# Editing a minibinder against a Gossypium TF-B3 domain-containing protein

Target sequence: MVRFSVDEVHEKKLTVTCTESSNPFEELPEGEGRLEAECGHIGSFKLKYSKFGNRMVFSGNDWRKFRNQVVAGGTIHIERLSKTKFGFEVQT

Starting minibinder: SFLREMREARRELRELFRSMGADESDLSIVSFVVESRFQRFAPSESREELYESIYNGALFMIRDD

This is the structural model for those sequences.
């Protein structure tokens, strides 16, 4: 799992930065797209992303299920499960 | 300069989205897309093509599914 710092949390948006040398999103193209996320007790949901280097913005209706567990300045962990599917965990 | 053009585009596109009802959360997405697109655009692309690309990317992120 790779550590991301949570930069901003808003009603419709989550901004994060990869703090490690290995980025699970490295194979995703720069710019906008969709990905599938999986988070333990929440299950699977789709996110829209905008990628710029090691920074990501996530948006979409379903990310709100995850957002309630996340705070600005906090940490999340992400791993790549497949080409377009990623596991998310909140560090408390 | 490139930086000046990016900042001008950011201001203009934020104002456009604001006039369409975008809130501050949406506008921060617009800013991110502007900055990202300017890093990836070739000098040979027209300003109109660049603005349209940023507009579509930002709208994609902001629009409800």
């Amino acid at each position: 799992m790779v550590r991301f710092s949570v930069d901003e949390v808003h009603e419709k948006k989550l901004t994060v930065t990869c703090t490690e040398s290995s980025n699970p999103f490295e194979e995703l193209p720069e710019g906008e797209g969709r990905l599938e996320a999986e988070c333990g007790h929440i299950g699977s949901f789709k996110l829209k992303y905008s990628k710029f280097g090691n920074r990501m913005v996530f948006s979409g209706n379903d990310w709100r299920k995850f957002r309630n567990q996340v705070v600005a300045g906090g940490t999340i962990h992400i791993e790549r499960l497949s080409k377009t599917k990623f596991g998310f965990e909140v560090q408390t | 300069s490139f930086l000046r053009e990016m900042r001008e585009a950011r201001r203009e596109l934020r104002e456009l989205f604001r006039s369409m009802g975008a809130d501050e959360s949406d506008l921060s997405i617009v800013s991110f897309v502007v900055e990202s697109r300017f890093q990836r655009f070739a000098p040979s692309e027209s300003r109109e093509e660049l603005y349209e690309s940023i507009y579509n990317g930002a709208l994609f992120m902001i629009r409800d599914d």

All structures here are predicted, and every effect on binding is a computational judgment of the modelled interface, not a measurement.

## D64N

Q: What does D64N do in the binder's C-terminal loop?

A: The mutant ranks about level with the parent sequence, meaning the best design so far, and is not kept. Binder D64 only grazes target N61, whereas the neutral asparagine hydrogen-bonds to it. Binder R40 also gains contact with target F52, but these additions bring no predicted advantage.

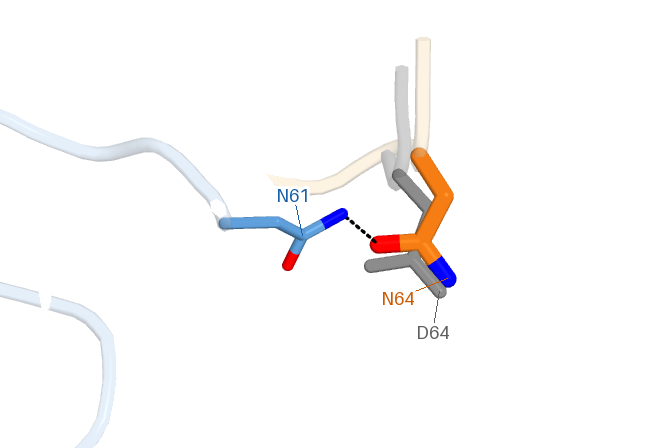
D64N beside target N61, with the old side chain in gray, the new one in orange and the target in blue. Throughout, dashed lines are the polar contacts of just the one model drawn; a bond that most other predictions lack is treated as absent in the text.

## D26E+F32K

Q: How does the binder's second helix take D26E+F32K?

A: This mutant ranks far lower. In the parent sequence, D26 forms a salt bridge with target K12, and F32 lies against target S50, F52, R55 and V57. With both replaced, the binder cannot be placed reliably. A charged lysine seems a poor substitute for a ring on that partly hydrophobic patch, though the longer acid at 26 may share the blame.

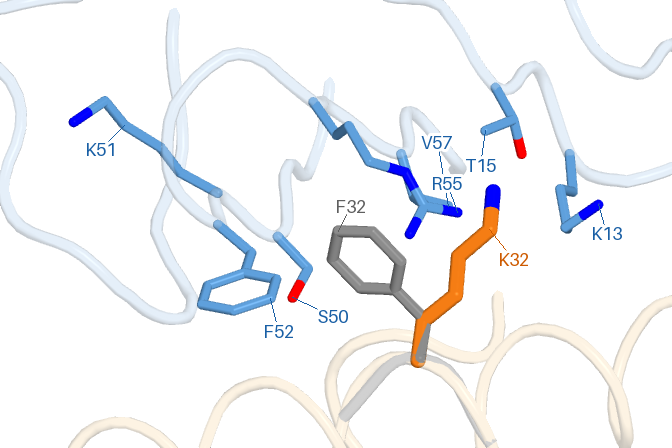
F32K laid onto the parent's pose, near target S50, F52, R55 and V57.

## F32W

Q: What happens with F32W, which puts a larger ring on the second helix?

A: The ranking is essentially unchanged, and the parent sequence stays. Tryptophan keeps phenylalanine's contacts with target F52, R55 and V57, and trades S50 for T15. Binder Q39 gains a hydrogen bond to target R55, while binder R40 gains a salt bridge with target E30 and contact with F52. The patch appears to accept a bigger aromatic without rewarding it.

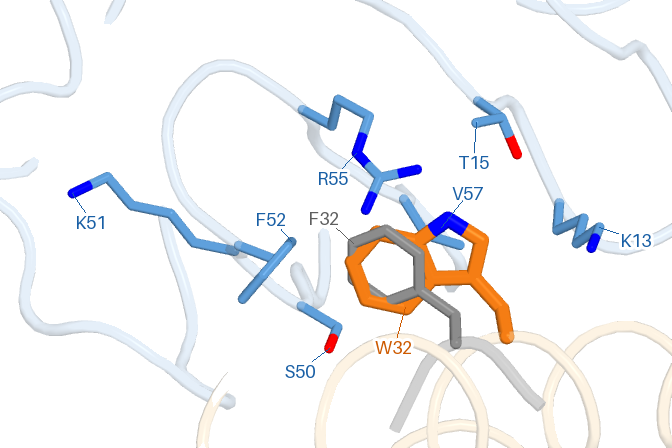
F32W among target T15, S50, F52, R55 and V57.

## S28M+Q39Y

Q: How does S28M+Q39Y, also on the second helix, compare?

A: It outperforms the parent sequence in silico and takes its place. Binder S28 hydrogen-bonds to target K13, while methionine instead reaches the hydrophobic target V57. At 39, both glutamine and tyrosine touch target F52, but tyrosine offers one ring to another. Nearby, binder S25 gains contact with target K13, D26 forms a salt bridge with that lysine, and I29 meets target V57. Better nonpolar coverage of the target's strands is a plausible cause, but neither edit can be credited separately.

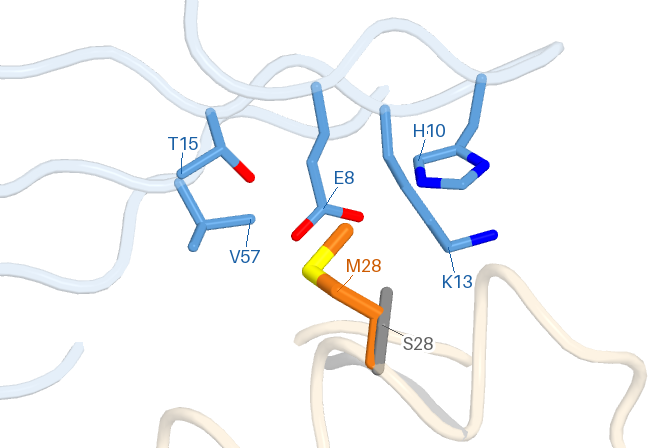
S28M near target H10, K13, T15 and V57.

## S25N+R37K

Q: Where does S25N+R37K, a pair of conservative edits on the same helix, land?

A: It lands far lower in the ranking. Binder S25 touches target H10 and K13 and hydrogen-bonds to K13. Asparagine touches both but moves the hydrogen bond to H10. Lysine at 37 preserves arginine's salt bridge with target E32, and binder M28 and R40 gain a contact with target H10 and a salt bridge with target E30, respectively. The lost bond to K13 may matter, but the contacts do not readily explain so large a drop.

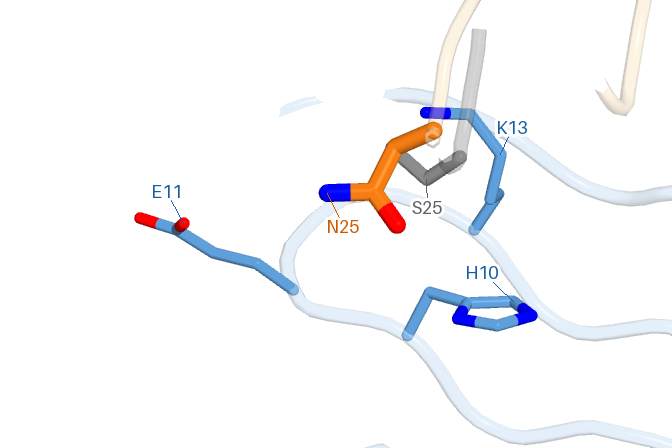
S25N beside target H10, E11 and K13.

## R37S+G57K

Q: What comes of R37S+G57K, with one edit on the second helix and one on the third?

A: The mutant underperforms the parent sequence in silico. Binder R37 forms a salt bridge with target E32, whereas the short serine makes no lasting contact. Lysine at 57 rests against that same glutamate, which glycine hardly reaches, but forms no salt bridge. Binder F32 also loses touch with target M56. Giving up the charge pair could be the cost, though the two edits cannot be separated.

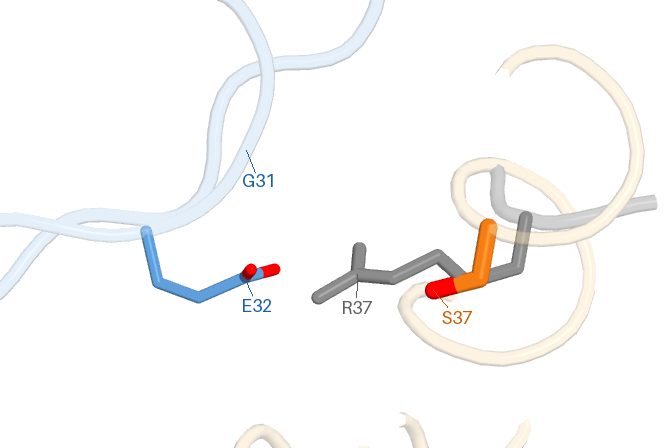
R37S near target G31 and E32.

## E45M

Q: What is the effect of E45M, in the loop between the binder's second and third helices?

A: It leaves the ranking much as it is, so the parent sequence stands. Neither glutamate nor methionine makes a steady contact with the target. The added hydrophobic side chain presumably has nothing on the target to cover.

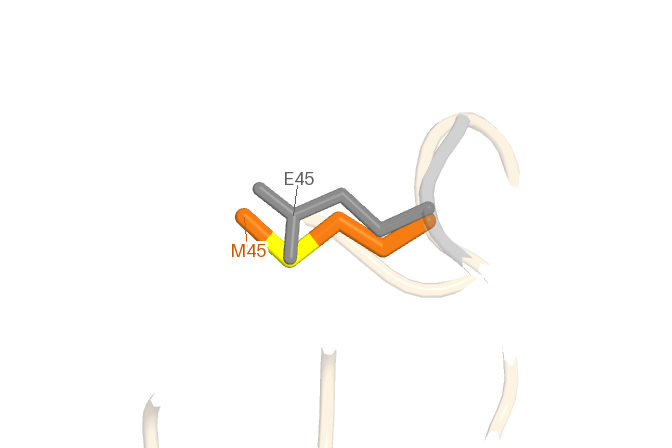
E45M, with no target residue close enough to be drawn.

## F32R

Q: How does the binder fare with F32R?

A: It underperforms by a wide margin in silico. Binder F32 spans target S50, F52, R55, M56 and V57, and of these arginine keeps only R55 and V57. It adds a salt bridge with target E8 and a backbone hydrogen bond to R55, but also brings its positive charge close to that of R55. Binder E35 loses contact with target F52. The new polar bonds apparently cannot make up for the missing ring and the likely repulsion.

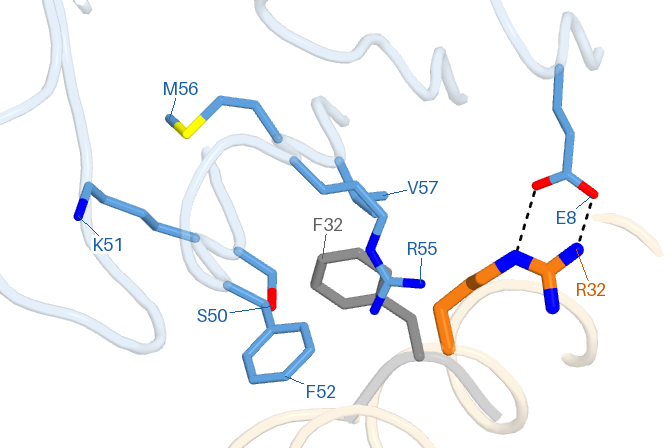
F32R among target E8, F52, R55 and V57.

## R40H+D64Q

Q: What about R40H+D64Q, on the second helix and the C-terminal loop?

A: The pair ranks well below the parent sequence, a large drop. Before the edits, binder R40 lies against target E30, and D64 now forms a salt bridge with target K12. Afterward, no dependable binding position emerges. Histidine is shorter than arginine and mostly uncharged, and glutamine cannot form a salt bridge. D64N removes the same charge harmlessly, but in the starting design, so the cause remains open.

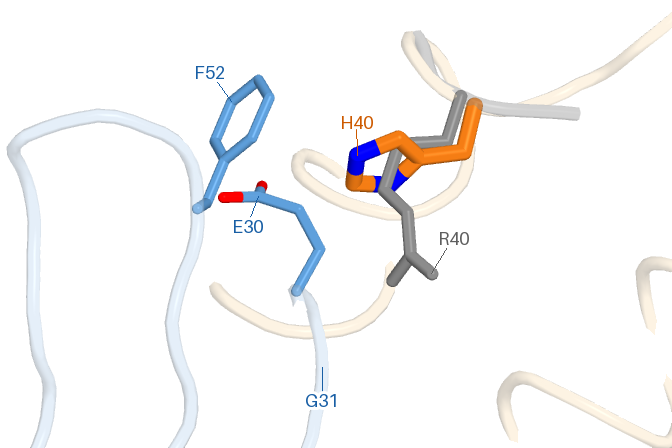
R40H laid onto the parent's pose, near target E30, G31 and F52.

## D26L+R63Q

Q: How does D26L+R63Q, which removes a charge from the second helix and another from the C-terminal loop, turn out?

A: It ranks much lower. Binder D26 pairs with the charge of target K13, while leucine merely leans on target K12. Glutamine at 63 retains arginine's backbone hydrogen bond to target K48. Binder S25, I29 and F32 lose their packing against target K13, V57 and M56, respectively. These losses suggest that the aspartate helps seat the helix, although a contribution from R63Q is not excluded.

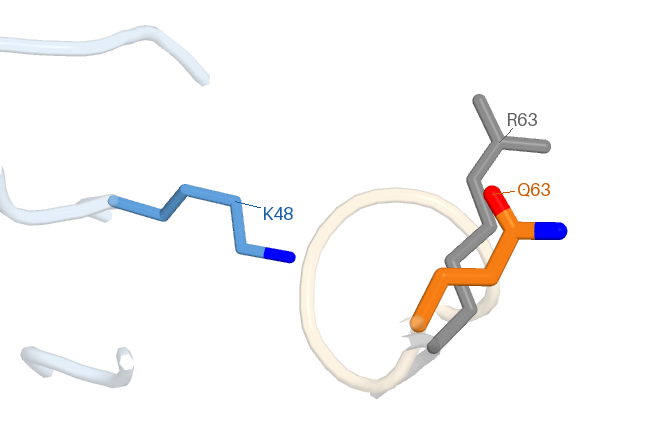
R63Q beside target K48.

## E35D+M61A

Q: What follows from E35D+M61A, which shortens a side chain on each of the second and third helices?

A: The mutant falls far below the parent sequence in the ranking. Binder E35 touches target F52 and forms a salt bridge with R55. Binder M61 nestles among target E32, K48, Y49, S50 and V57, with a backbone hydrogen bond to S59. The edited binder has no trustworthy placement. Alanine could hardly fill the methionine's space and aspartate may not reach R55, so either edit could be responsible.

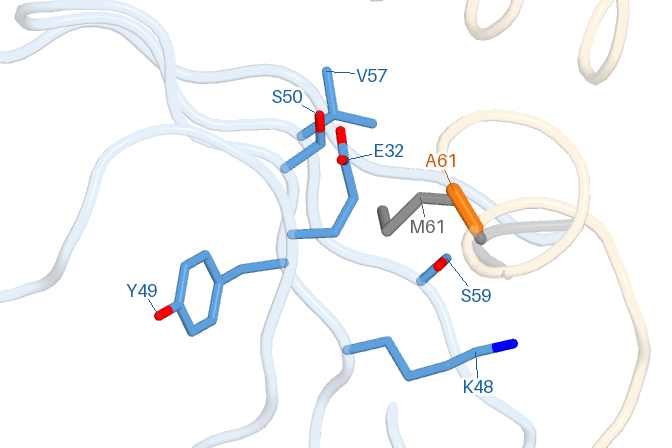
M61A near target E32, K48, Y49, S50, V57 and S59.

## E35D+R40H

Q: And if the second helix carries E35D+R40H?

A: This combination heavily underperforms in silico. The edits alter binder E35, the partner of target F52 and R55, and R40, the neighbor of target E30, and the resulting complex is too uncertain to read. Reach may matter at both positions, but neither edit is tested alone. Because each also appears in an earlier pair, those drops cannot simply be assigned to M61A or D64Q.

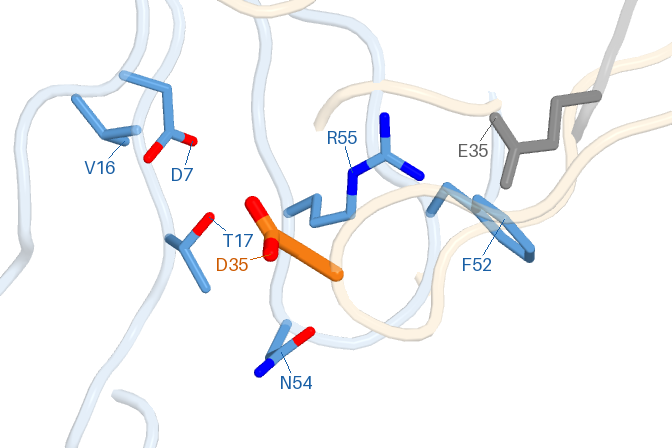
E35D laid onto the parent's pose, near target F52, N54 and R55.

## F60P

Q: What does F60P do on the binder's third helix?

A: It ranks far lower than the parent sequence. Binder F60 covers target E32, G33, R34 and K48 and makes a backbone hydrogen bond to K48. With proline, the prediction settles on no clear arrangement. Proline removes the broad aromatic surface and tends to distort helices, and both effects may contribute.

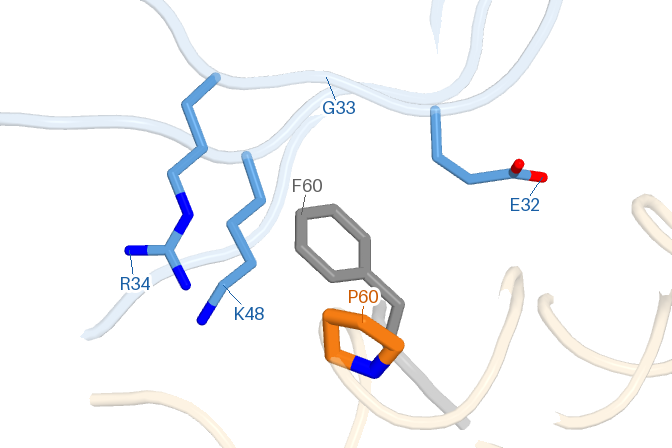
F60P near target E32, G33, R34 and K48.

## I29V

Q: How does I29V, which trims one carbon from a side chain on the second helix, compare?

A: The mutant ranks higher and becomes the parent sequence, carrying S28M+Q39Y with it. Binder I29 touches target K13 and V57, whereas valine touches only K13. Binder S25 also stops packing against K13, though their hydrogen bond remains. The contacts do not explain the gain, but a smaller side chain may let the helix sit more comfortably.

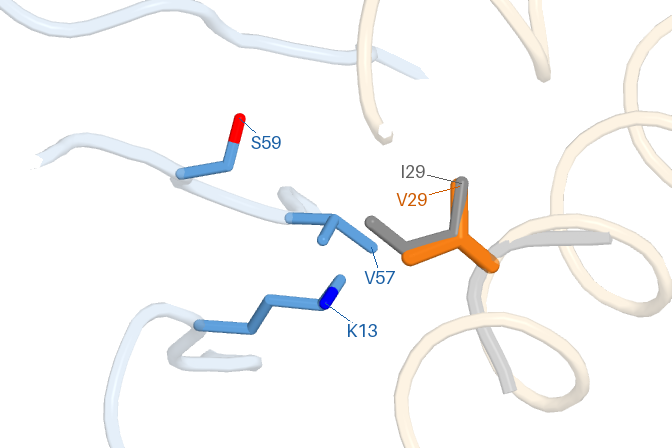
I29V near target K13, V57 and S59.

## F32L

Q: What happens when F32L replaces the binder's ring with a branched hydrophobic side chain?

A: The result underperforms the parent sequence in silico, and greatly. Of phenylalanine's partners, target S50, F52, R55, M56 and V57, leucine retains only R55. Binder M28 also loses contact with target K13. Taken with the other edits at this position, this suggests that hydrophobicity alone is not enough and that the patch needs a broad, flat ring.

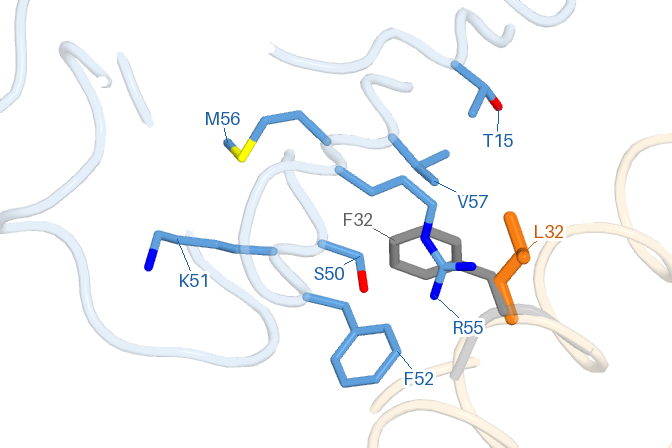
F32L among target S50, F52, R55, M56 and V57.

## S36G

Q: What is the outcome of S36G, within the second helix?

A: The mutant ranks dramatically lower. Binder S36 sits against target F52, and with glycine there the binder's position becomes uncertain. Glycine removes that small side chain and makes a helix more flexible, which could unsettle the neighboring contacts too.

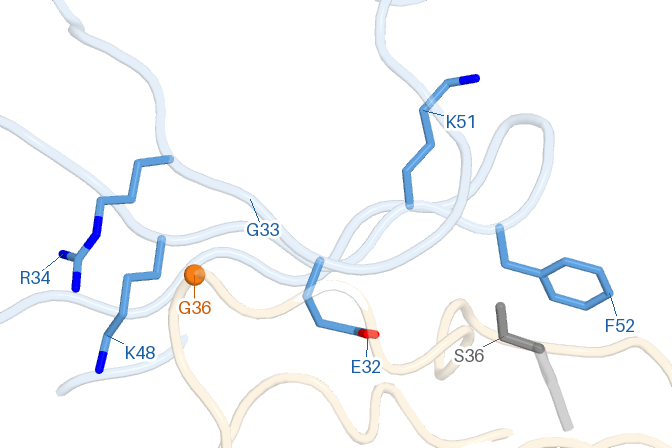
S36G laid onto the parent's pose, near target E32, K51 and F52.

## The overall best design

The best design carries S28M+I29V+Q39Y. It ranks far higher than the starting minibinder, and its interface is predicted with confidence.

Final sequence: SFLREMREARRELRELFRSMGADESDLMVVSFVVESRFYRFAPSESREELYESIYNGALFMIRDD

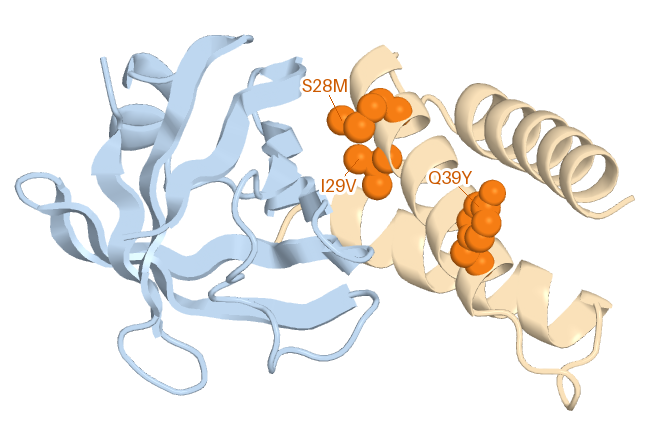
The whole final complex, with the target in pale blue, the binder in pale orange and the side chains that differ from the start as orange spheres.

## What this target wants from a binder

The predictions favor two helices that cover the target's strands with aromatic and hydrophobic side chains. The clearest requirement is a ring at binder position 32, phenylalanine or tryptophan, against target F52, R55 and V57. On the third helix, binder F60 covers target E32 to R34 and K48, while the long M61 extends across target K48 to S50 and V57.

Along the second helix, the predictions prefer valine to isoleucine at 29 and serine to glycine at 36. They also favor methionine at 28 together with tyrosine at 39, which finally lie against target K13 and T15 and against target F52, respectively.

Polar partners surround this core in the modelled complex. Binder S25 and D26 engage target K13, binder E35 pairs with target R55, and binder R40 lies by target E30. In the tail, binder D64 pairs with target K12, and D65 with target R34 and K48. Keeping these and binder R37 is prudent, though the evidence comes mostly from paired edits, and D65 is untested.

The predictions argue against leucine or a positive charge at binder position 32, glycine at 36 and proline at 60. An extra hydrogen bond or salt bridge does not by itself improve predicted binding, least of all when it costs aromatic packing.